# A nanobody against carbon storage regulator: residue changes at the interface

The surface this nanobody covers on carbon storage regulator, a bacterial RNA-binding protein, is built mostly from β-strands. It offers a greasy patch of isoleucine, leucine, methionine and phenylalanine, with lysine, arginine and tryptophan close by. The target here is a gammaproteobacterial sequence, possibly one domain of the full protein.

Target sequence: MLIISRKDAESIVIRPSDDVDPQTTLADLFQDGPIEITVFSAGGSRVKMGVQAPSQLSIWRKDAQDDVAA

Starting nanobody sequence: QVQLVESGGGLVQAGGSLRLSCAASGLTFSRYPMGWFRQAPGKEREFVAAIDVDGDTFYADSVKGRFTISRDNSKNTQYLQMNSLKPEDTAVYYCAALRSYGGRGTVGQDYWGQGTQVTVSS

The two are predicted to dock like this:
Amino acid sequence: MLIISRKDAESIVIRPSDDVDPQTTLADLFQDGPIEITVFSAGGSRVKMGVQAPSQLSIWRKDAQDDVAA
Amino acid sequence: QVQLVESGGGLVQAGGSLRLSCAASGLTFSRYPMGWFRQAPGKEREFVAAIDVDGDTFYADSVKGRFTISRDNSKNTQYLQMNSLKPEDTAVYYCAALRSYGGRGTVGQDYWGQGTQVTVSS
Repeated sequence: MLIISRKDAESIVIRPSDDVDPQTTLADLFQDGPIEITVFSAGGSRVKMGVQAPSQLSIWRKDAQDDVAA
Repeated sequence: QVQLVESGGGLVQAGGSLRLSCAASGLTFSRYPMGWFRQAPGKEREFVAAIDVDGDTFYADSVKGRFTISRDNSKNTQYLQMNSLKPEDTAVYYCAALRSYGGRGTVGQDYWGQGTQVTVSS
């Protein structure tokens, strides 16, 4: 599970990991369960949530700072 | 090797309190969000609470106002203070080190402890 908070106009992006086999079926991709997003708190300036996703999917912040994190 | 070791579980009467501890080794503790999950017999493991690297806290609705998560980076330990315990809180409680962001999305895997039993009697 990824724990994350987002504010107005911010996003998360879910996409295949770079190493996913292109022959992977939808049944195989989701065999361990669905993508599940649980909101823990929405009353403040930020939405607090948990994102559970299959291991073959990568979760990104829309404002991810690849050039800052490098 | 990553190790997460829970302690502080046990038997308590309804309305009572327990404090769980989780000592971590084999990882850079300050870089991991930490969490607690629980599993009752015949149920799926469910999220309880988490604390991120900046100290922001996340709670399942069922425990808000009763449970408080905290961390001490100098001791590589996280804590769950459980107050006003109910029989429904009876479960095995698992410590987790949760995967975090790298510069290109989520990196690594979650790490799990062996669990500690919490039993709340009526």

Both chains are numbered sequentially as shown, so nanobody numbers do not follow an antibody scheme. All structures and effects below are computed by a structure prediction model, not measured, and real binding may differ.

In the starting model, the nanobody's Pro33, Ala50, Phe58 and Leu98 rest against the target's Ile3. Framework residues Phe37 and Phe47 cover target Met1. Asp56 forms a salt bridge with target Lys48, and CDR3 reaches target Leu2, Ile59, Trp60 and Arg61. Each mutant is compared with the parent, the best design so far, and its changes are kept only if it is predicted to do better.

## 1. P33S

Changing Pro33 in CDR1 to serine is expected to leave affinity about the same, so the parent stays. Proline lies against the target's Ile3, while the smaller, polar serine hardly meets it. That contact probably contributes little by itself.

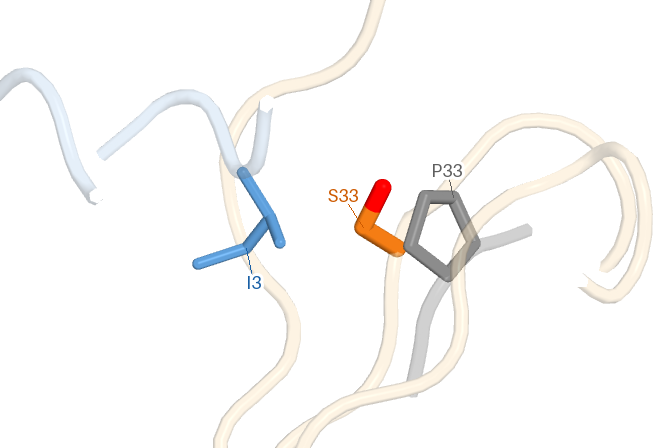
Close-up of P33S, with the old side chain in gray, the new one in orange and target residue Ile3 in blue. These views use one predicted model apiece and draw its polar contacts as dashes; the discussion ignores those that don't recur across predictions.

## 2. T57D

With Thr57 in CDR2 changed to aspartate, the modelled interaction is about as strong as before, and the parent is retained. The backbone at position 57 keeps its hydrogen bond to the target's Lys48, and the new acid adds a salt bridge with the same lysine. The charges match, but Asp56 already pairs with Lys48, so a second acid may be largely redundant.

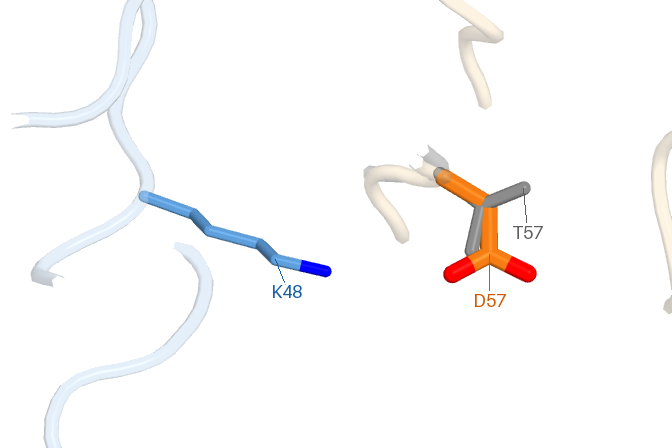
Close-up of T57D, with target residue Lys48 drawn.

## 3. Y32Q and V53W

Tyr32 in CDR1 becomes glutamine and Val53 in CDR2 becomes tryptophan; this mutant is expected to be a stronger binder. It becomes the new parent, carrying both changes forward. Neither position has a steady target contact before or after. Elsewhere, Asp52 now rests on the target's Ile3, and the backbone of Arg99 hydrogen-bonds with that of target Met1. The contacts do not show how the changes bring this about, and the pair cannot be separated.

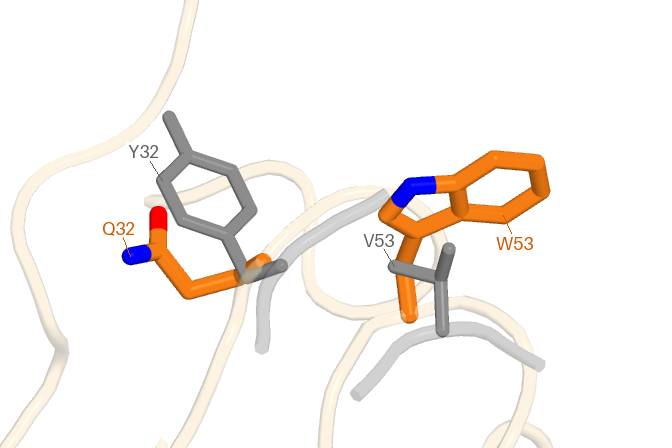
Close-up of V53W and Y32Q, with no target residue close enough to be drawn.

## 4. Y101T and R104K

Two CDR3 changes, Tyr101 to threonine and Arg104 to lysine, give a mutant with roughly unchanged predicted affinity, so neither is kept. Tyr101 lies on the target's Arg61; threonine still touches it, adds a hydrogen bond to it and reaches target Leu2. Lysine at 104 stays against target Trp60, as arginine does, and its backbone gains a hydrogen bond there. The new contacts may simply make up for the lost aromatic ring.

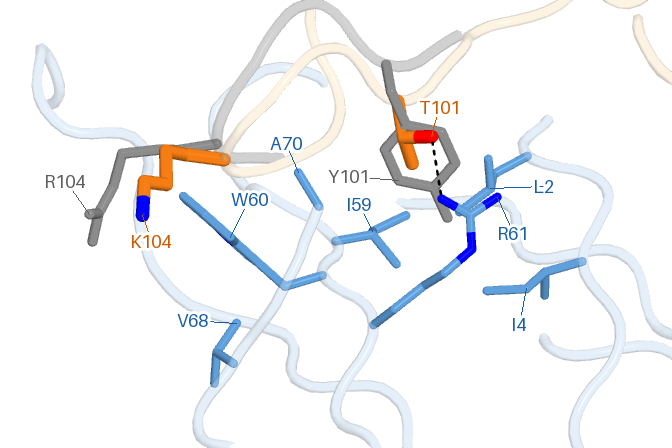
Close-up of Y101T and R104K, with target residues including Leu2, Ile59, Trp60 and Arg61 drawn.

## 5. D52A

Asp52 in CDR2 becomes alanine, and the mutant is expected to be a weaker binder; the parent stands. Aspartate rests on the target's Ile3, whereas alanine makes only marginal contact. With a single change, the loss can be assigned to this position. The shorter side chain probably gives up useful contact.

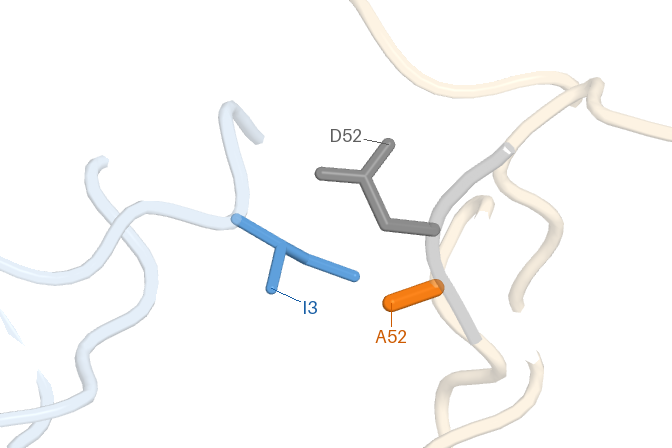
Close-up of D52A, with target residue Ile3 drawn.

## 6. I51Y and F58L

Changing Ile51 to tyrosine and Phe58 to leucine, both in CDR2, is expected to reduce affinity greatly, and the parent is kept. Ile51 only grazes the target's Ile3, but Phe58 spans target Ile3, Ile4, Phe40 and Lys48. The model no longer places the mutant reliably, so its contacts cannot be read. Leucine is smaller than phenylalanine and may cover this patch less well, though the tyrosine could equally be at fault.

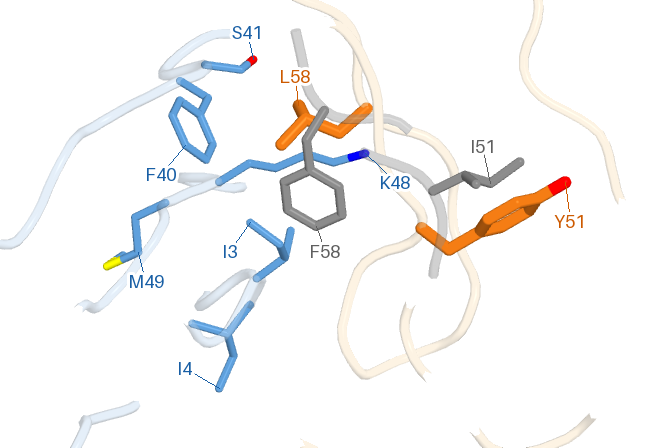
Close-up of F58L and I51Y, with target residues including Ile3, Ile4, Phe40 and Lys48 drawn.

## 7. R104K

Here Arg104 in CDR3 changes to lysine alone, and predicted affinity hardly moves; the parent is unchanged. Both side chains lie against the target's Trp60. Each is long and positively charged, which plausibly makes them interchangeable here.

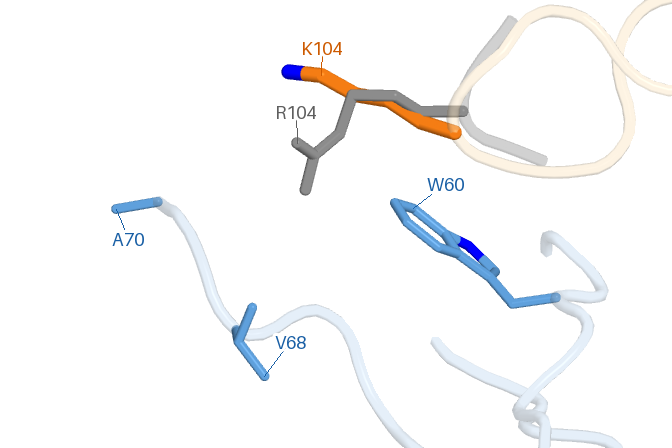
Close-up of R104K, with target residues Trp60, Val68 and Ala70 drawn.

## 8. I51Y and D56E

In CDR2, Ile51 becomes tyrosine and Asp56 becomes glutamate, and the modelled interaction gets weaker. The parent remains. Glutamate preserves the salt bridge with the target's Lys48, as expected from its matching charge. Tyrosine loses the slight touch on target Ile3, while Pro33 and Asp52 also leave Ile3 and Phe47 leaves target Met1. Phe58 gains contact with target Ser5. The bulkier residue at 51 may disturb its neighbors, but the pair does not isolate it.

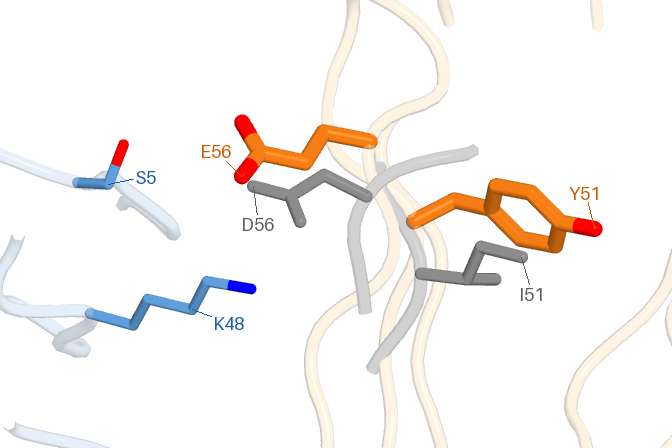
Close-up of D56E and I51Y, with target residues Ser5 and Lys48 drawn.

## 9. I51V and G103S

Ile51 in CDR2 is changed to valine and Gly103 in CDR3 to serine, with about the same affinity expected, so the parent carries on. Valine keeps the faint contact with the target's Ile3, consistent with its similar greasy character. At 103, a slight touch on target Ala70 is exchanged for one on target Trp60.

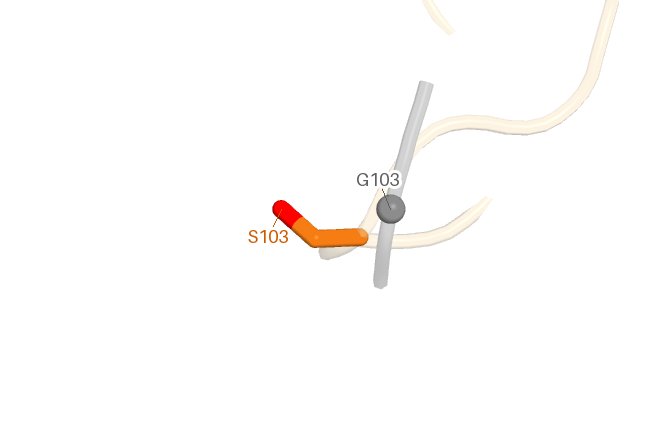
Close-up of G103S, with no target residue close enough to be drawn.

## 10. I51P and R99N

With Ile51 in CDR2 changed to proline and Arg99 in CDR3 to asparagine, the mutant is expected to be a far weaker binder, and the parent stays. The Arg99 side chain hydrogen-bonds to the backbone of the target's Ala53 and Leu57, and its own backbone pairs with that of target Met1. No trustworthy arrangement emerges for the mutant. Asparagine is shorter and uncharged, so it may not replace arginine's reach, but proline at 51 is an equally open explanation.

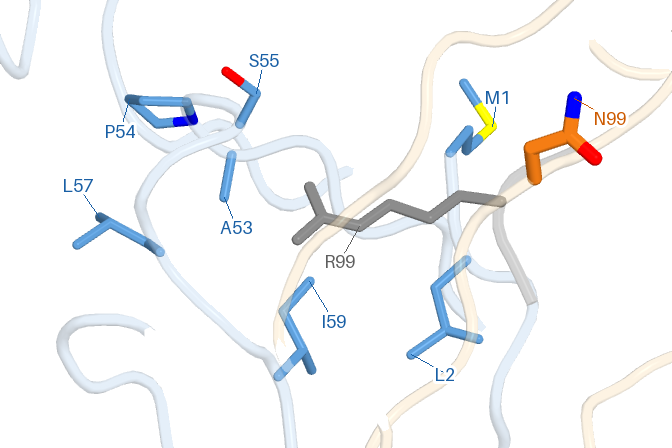
Close-up of R99N, with target residues including Met1, Ala53 and Leu57 drawn.

## 11. P33T

Pro33 in CDR1 becomes threonine, and affinity is expected to fall sharply; the parent is kept. Threonine still rests on the target's Ile3, so the direct contact does not explain the drop. The differences lie elsewhere: Asp52 leaves Ile3, Phe58 leaves target Ile4, and the backbone bond between Arg99 and target Met1 disappears, while Tyr101 gains Ile4. Why threonine does this when serine does not is unclear.

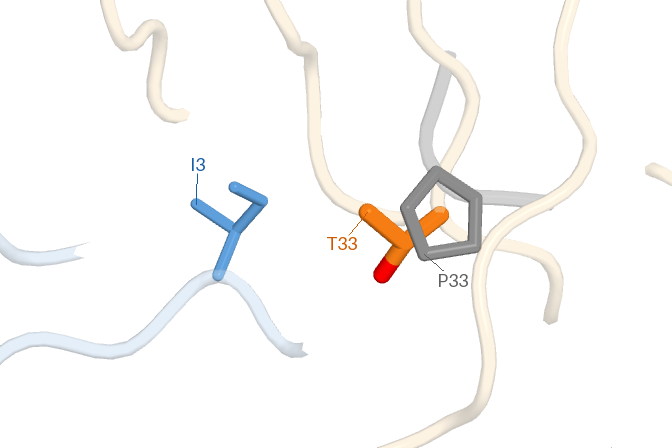
Close-up of P33T, with target residue Ile3 drawn.

## 12. D52M and D110R

Asp52 in CDR2 changes to methionine and Asp110 in CDR3 to arginine, and the modelled interaction becomes much weaker. The parent holds. Asp52 touches the target's Ile3, and the Asp110 side chain hydrogen-bonds to the backbone of target Met1. The mutant's binding arrangement is too uncertain to interpret. Arginine reverses the charge at 110 and is much larger, a possible cause, but the two changes cannot be told apart.

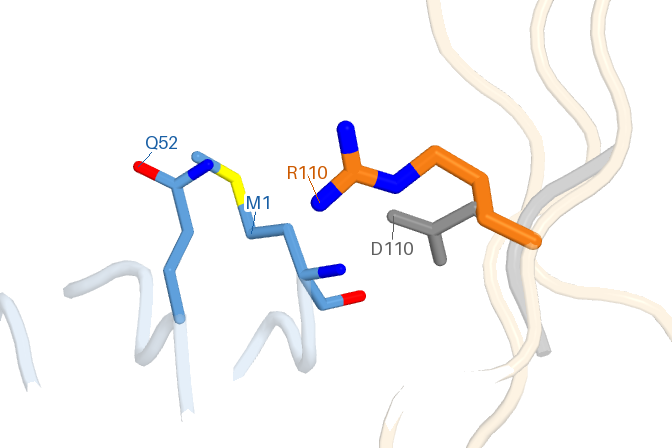
Close-up of D110R, with the mutant laid onto the earlier design's pose and target residues Met1 and Gln52 drawn.

## 13. Y101T and D110S

Tyr101 to threonine and Asp110 to serine, both in CDR3, leave predicted affinity about where it was, and the parent is not replaced. Threonine touches the target's Leu2 and Arg61, its side chain hydrogen-bonds to the backbone of target Ile59, and its backbone does so to Arg61. Serine loses the bond to target Met1 and only brushes it. That bond therefore seems dispensable, at least alongside threonine at 101.

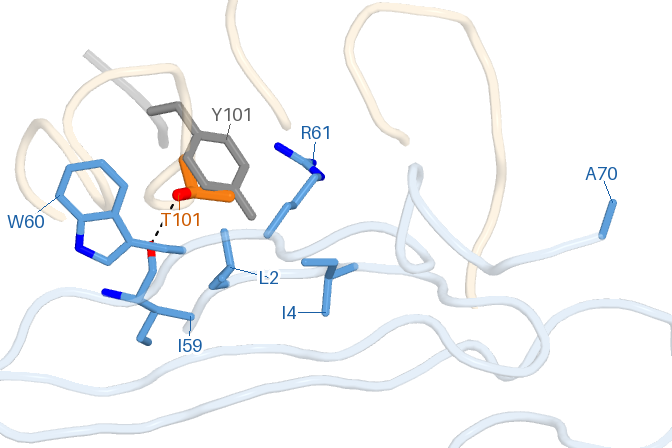
Close-up of Y101T, with target residues including Leu2, Ile59, Trp60 and Arg61 drawn.

## 14. R104M

Replacing Arg104 in CDR3 with methionine is expected to make little difference to affinity, and the parent stays. Methionine lies on the target's Trp60 just as arginine does. Since it is uncharged, the positive charge is probably not essential here.

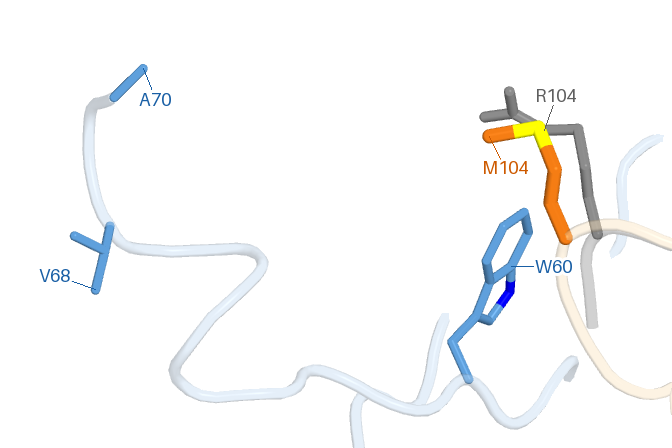
Close-up of R104M, with target residues Trp60, Val68 and Ala70 drawn.

## 15. Y59E

Tyr59, at the end of CDR2, becomes glutamate, with no real shift in predicted affinity; the parent is unchanged. Both residues skim the target's Phe40 without settling on it. A position this marginal can probably accept a large change in polarity.

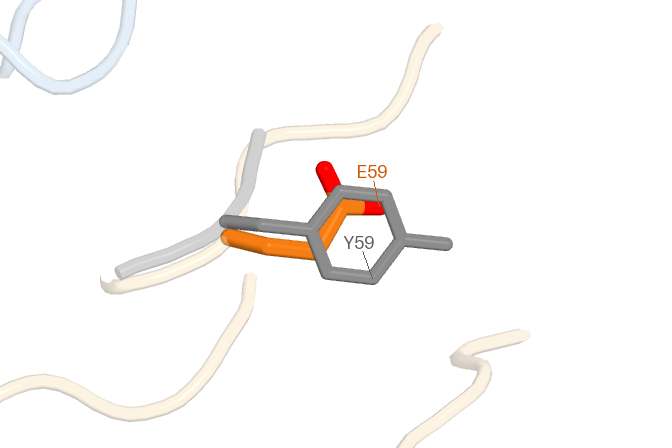
Close-up of Y59E, with no target residue close enough to be drawn.

## 16. I51F and Y101N

Ile51 in CDR2 changes to phenylalanine and Tyr101 in CDR3 to asparagine, which is expected to reduce affinity, so the parent remains. The nanobody shifts on the target. Phenylalanine still just grazes the target's Ile3, and asparagine trades contact with target Arg61 for a side-chain hydrogen bond to the backbone of target Ile59. Asp54 gains a salt bridge with Arg61 and Phe58 meets target Ser5, but Pro33 and Ala50 leave Ile3 and Phe47 leaves target Met1. The lost greasy contacts may outweigh the gains; which change causes the shift is unknown.

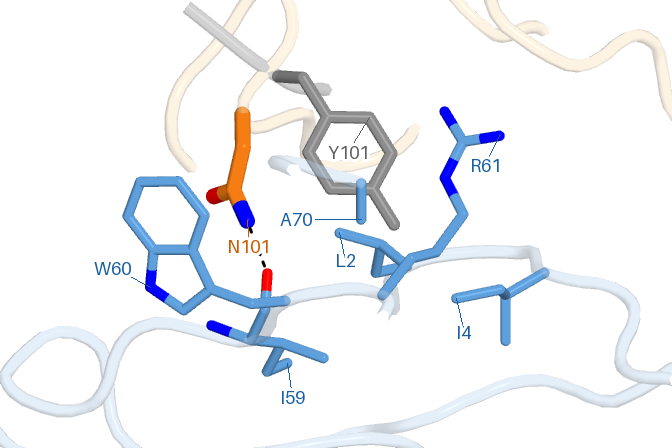
Close-up of Y101N, with target residues including Leu2, Ile59, Trp60 and Arg61 drawn.

## 17. G105I and D110N

In CDR3, Gly105 becomes isoleucine and Asp110 becomes asparagine, and the mutant is expected to bind far more weakly. The parent is kept. Gly105 sits lightly beside the target's Ser58, Ile59 and Trp60, and Asp110 bonds to the backbone of target Met1. The model gives no dependable placement for the mutant. Isoleucine may be too bulky for so close a spot, though the second change prevents a firm assignment.

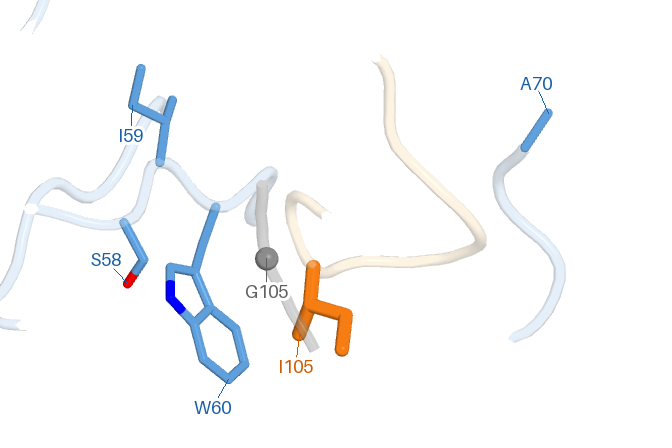
Close-up of G105I, with target residues Ser58, Ile59, Trp60 and Ala70 drawn.

## 18. V107G

Changing Val107 in CDR3 to glycine is expected to enhance affinity, and the mutant becomes the new parent. Position 107 has no steady target contact before or after. Nearby, Arg99 now lies across the target's Met1, Leu2 and Ile59, giving up its backbone bond with Met1, while Arg104 leaves target Trp60 and Thr106 leaves Leu2. Glycine has no side chain and is more flexible, which may let the loop resettle.

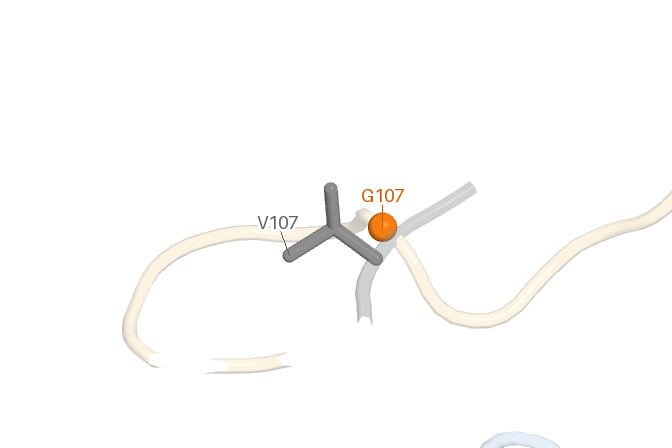
Close-up of V107G, with no target residue close enough to be drawn.

## The final design

The best design is this last parent, which carries Y32Q, V53W and V107G. It is expected to be a much stronger binder than the starting nanobody, though its modelled interface is only moderately certain.

Final nanobody sequence: QVQLVESGGGLVQAGGSLRLSCAASGLTFSRQPMGWFRQAPGKEREFVAAIDWDGDTFYADSVKGRFTISRDNSKNTQYLQMNSLKPEDTAVYYCAALRSYGGRGTGGQDYWGQGTQVTVSS

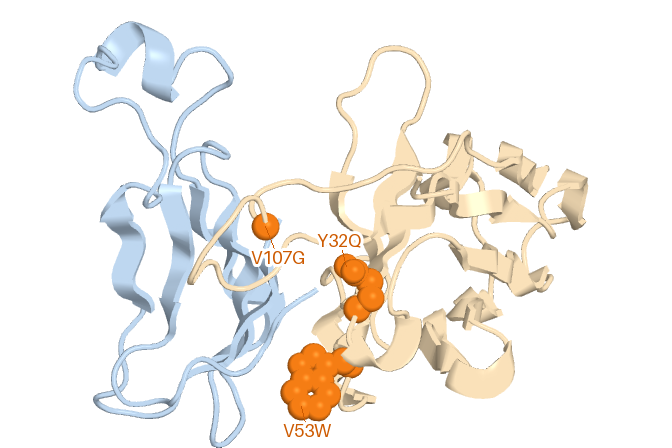
The whole final complex, with the target in pale blue, the nanobody in pale orange and the side chains that differ from the start as orange spheres.

## What this target wants from a binder

The predictions favor a greasy center over the target's Ile3, Ile4, Met1 and Phe40. In the final model, Phe58, Phe47, Phe37, Ala50 and Leu98 supply it. A large aromatic at 58 looks sensible, although its only replacement, leucine, is tried together with another change. Position 52 favors aspartate over alanine. At 33, proline and serine are both tolerated, but threonine is predicted to be costly for reasons the contacts leave open.

Around that center, the target's Lys48 suits an acid at 56, and one seems to be enough. Arg99 is worth keeping for its reach over Met1, Leu2 and Ile59 and its bonds to the backbone of Ala53 and Leu57, though its replacement is not tested alone. Near target Trp60, position 104 accepts arginine, lysine or methionine, so length seems to matter more than charge. Position 101 tolerates threonine.

Some cautions remain tentative. Position 51 accepts valine, but every pair with tyrosine, phenylalanine or proline there is predicted to do worse, so a compact greasy residue is the safer choice. At 110, serine is tolerated, while arginine and asparagine appear only in failing pairs. Bulk at 105 is best avoided until tested alone. Finally, both predicted improvements involve residues that do not touch the target, so positions that support the loops deserve as much attention as those at the interface.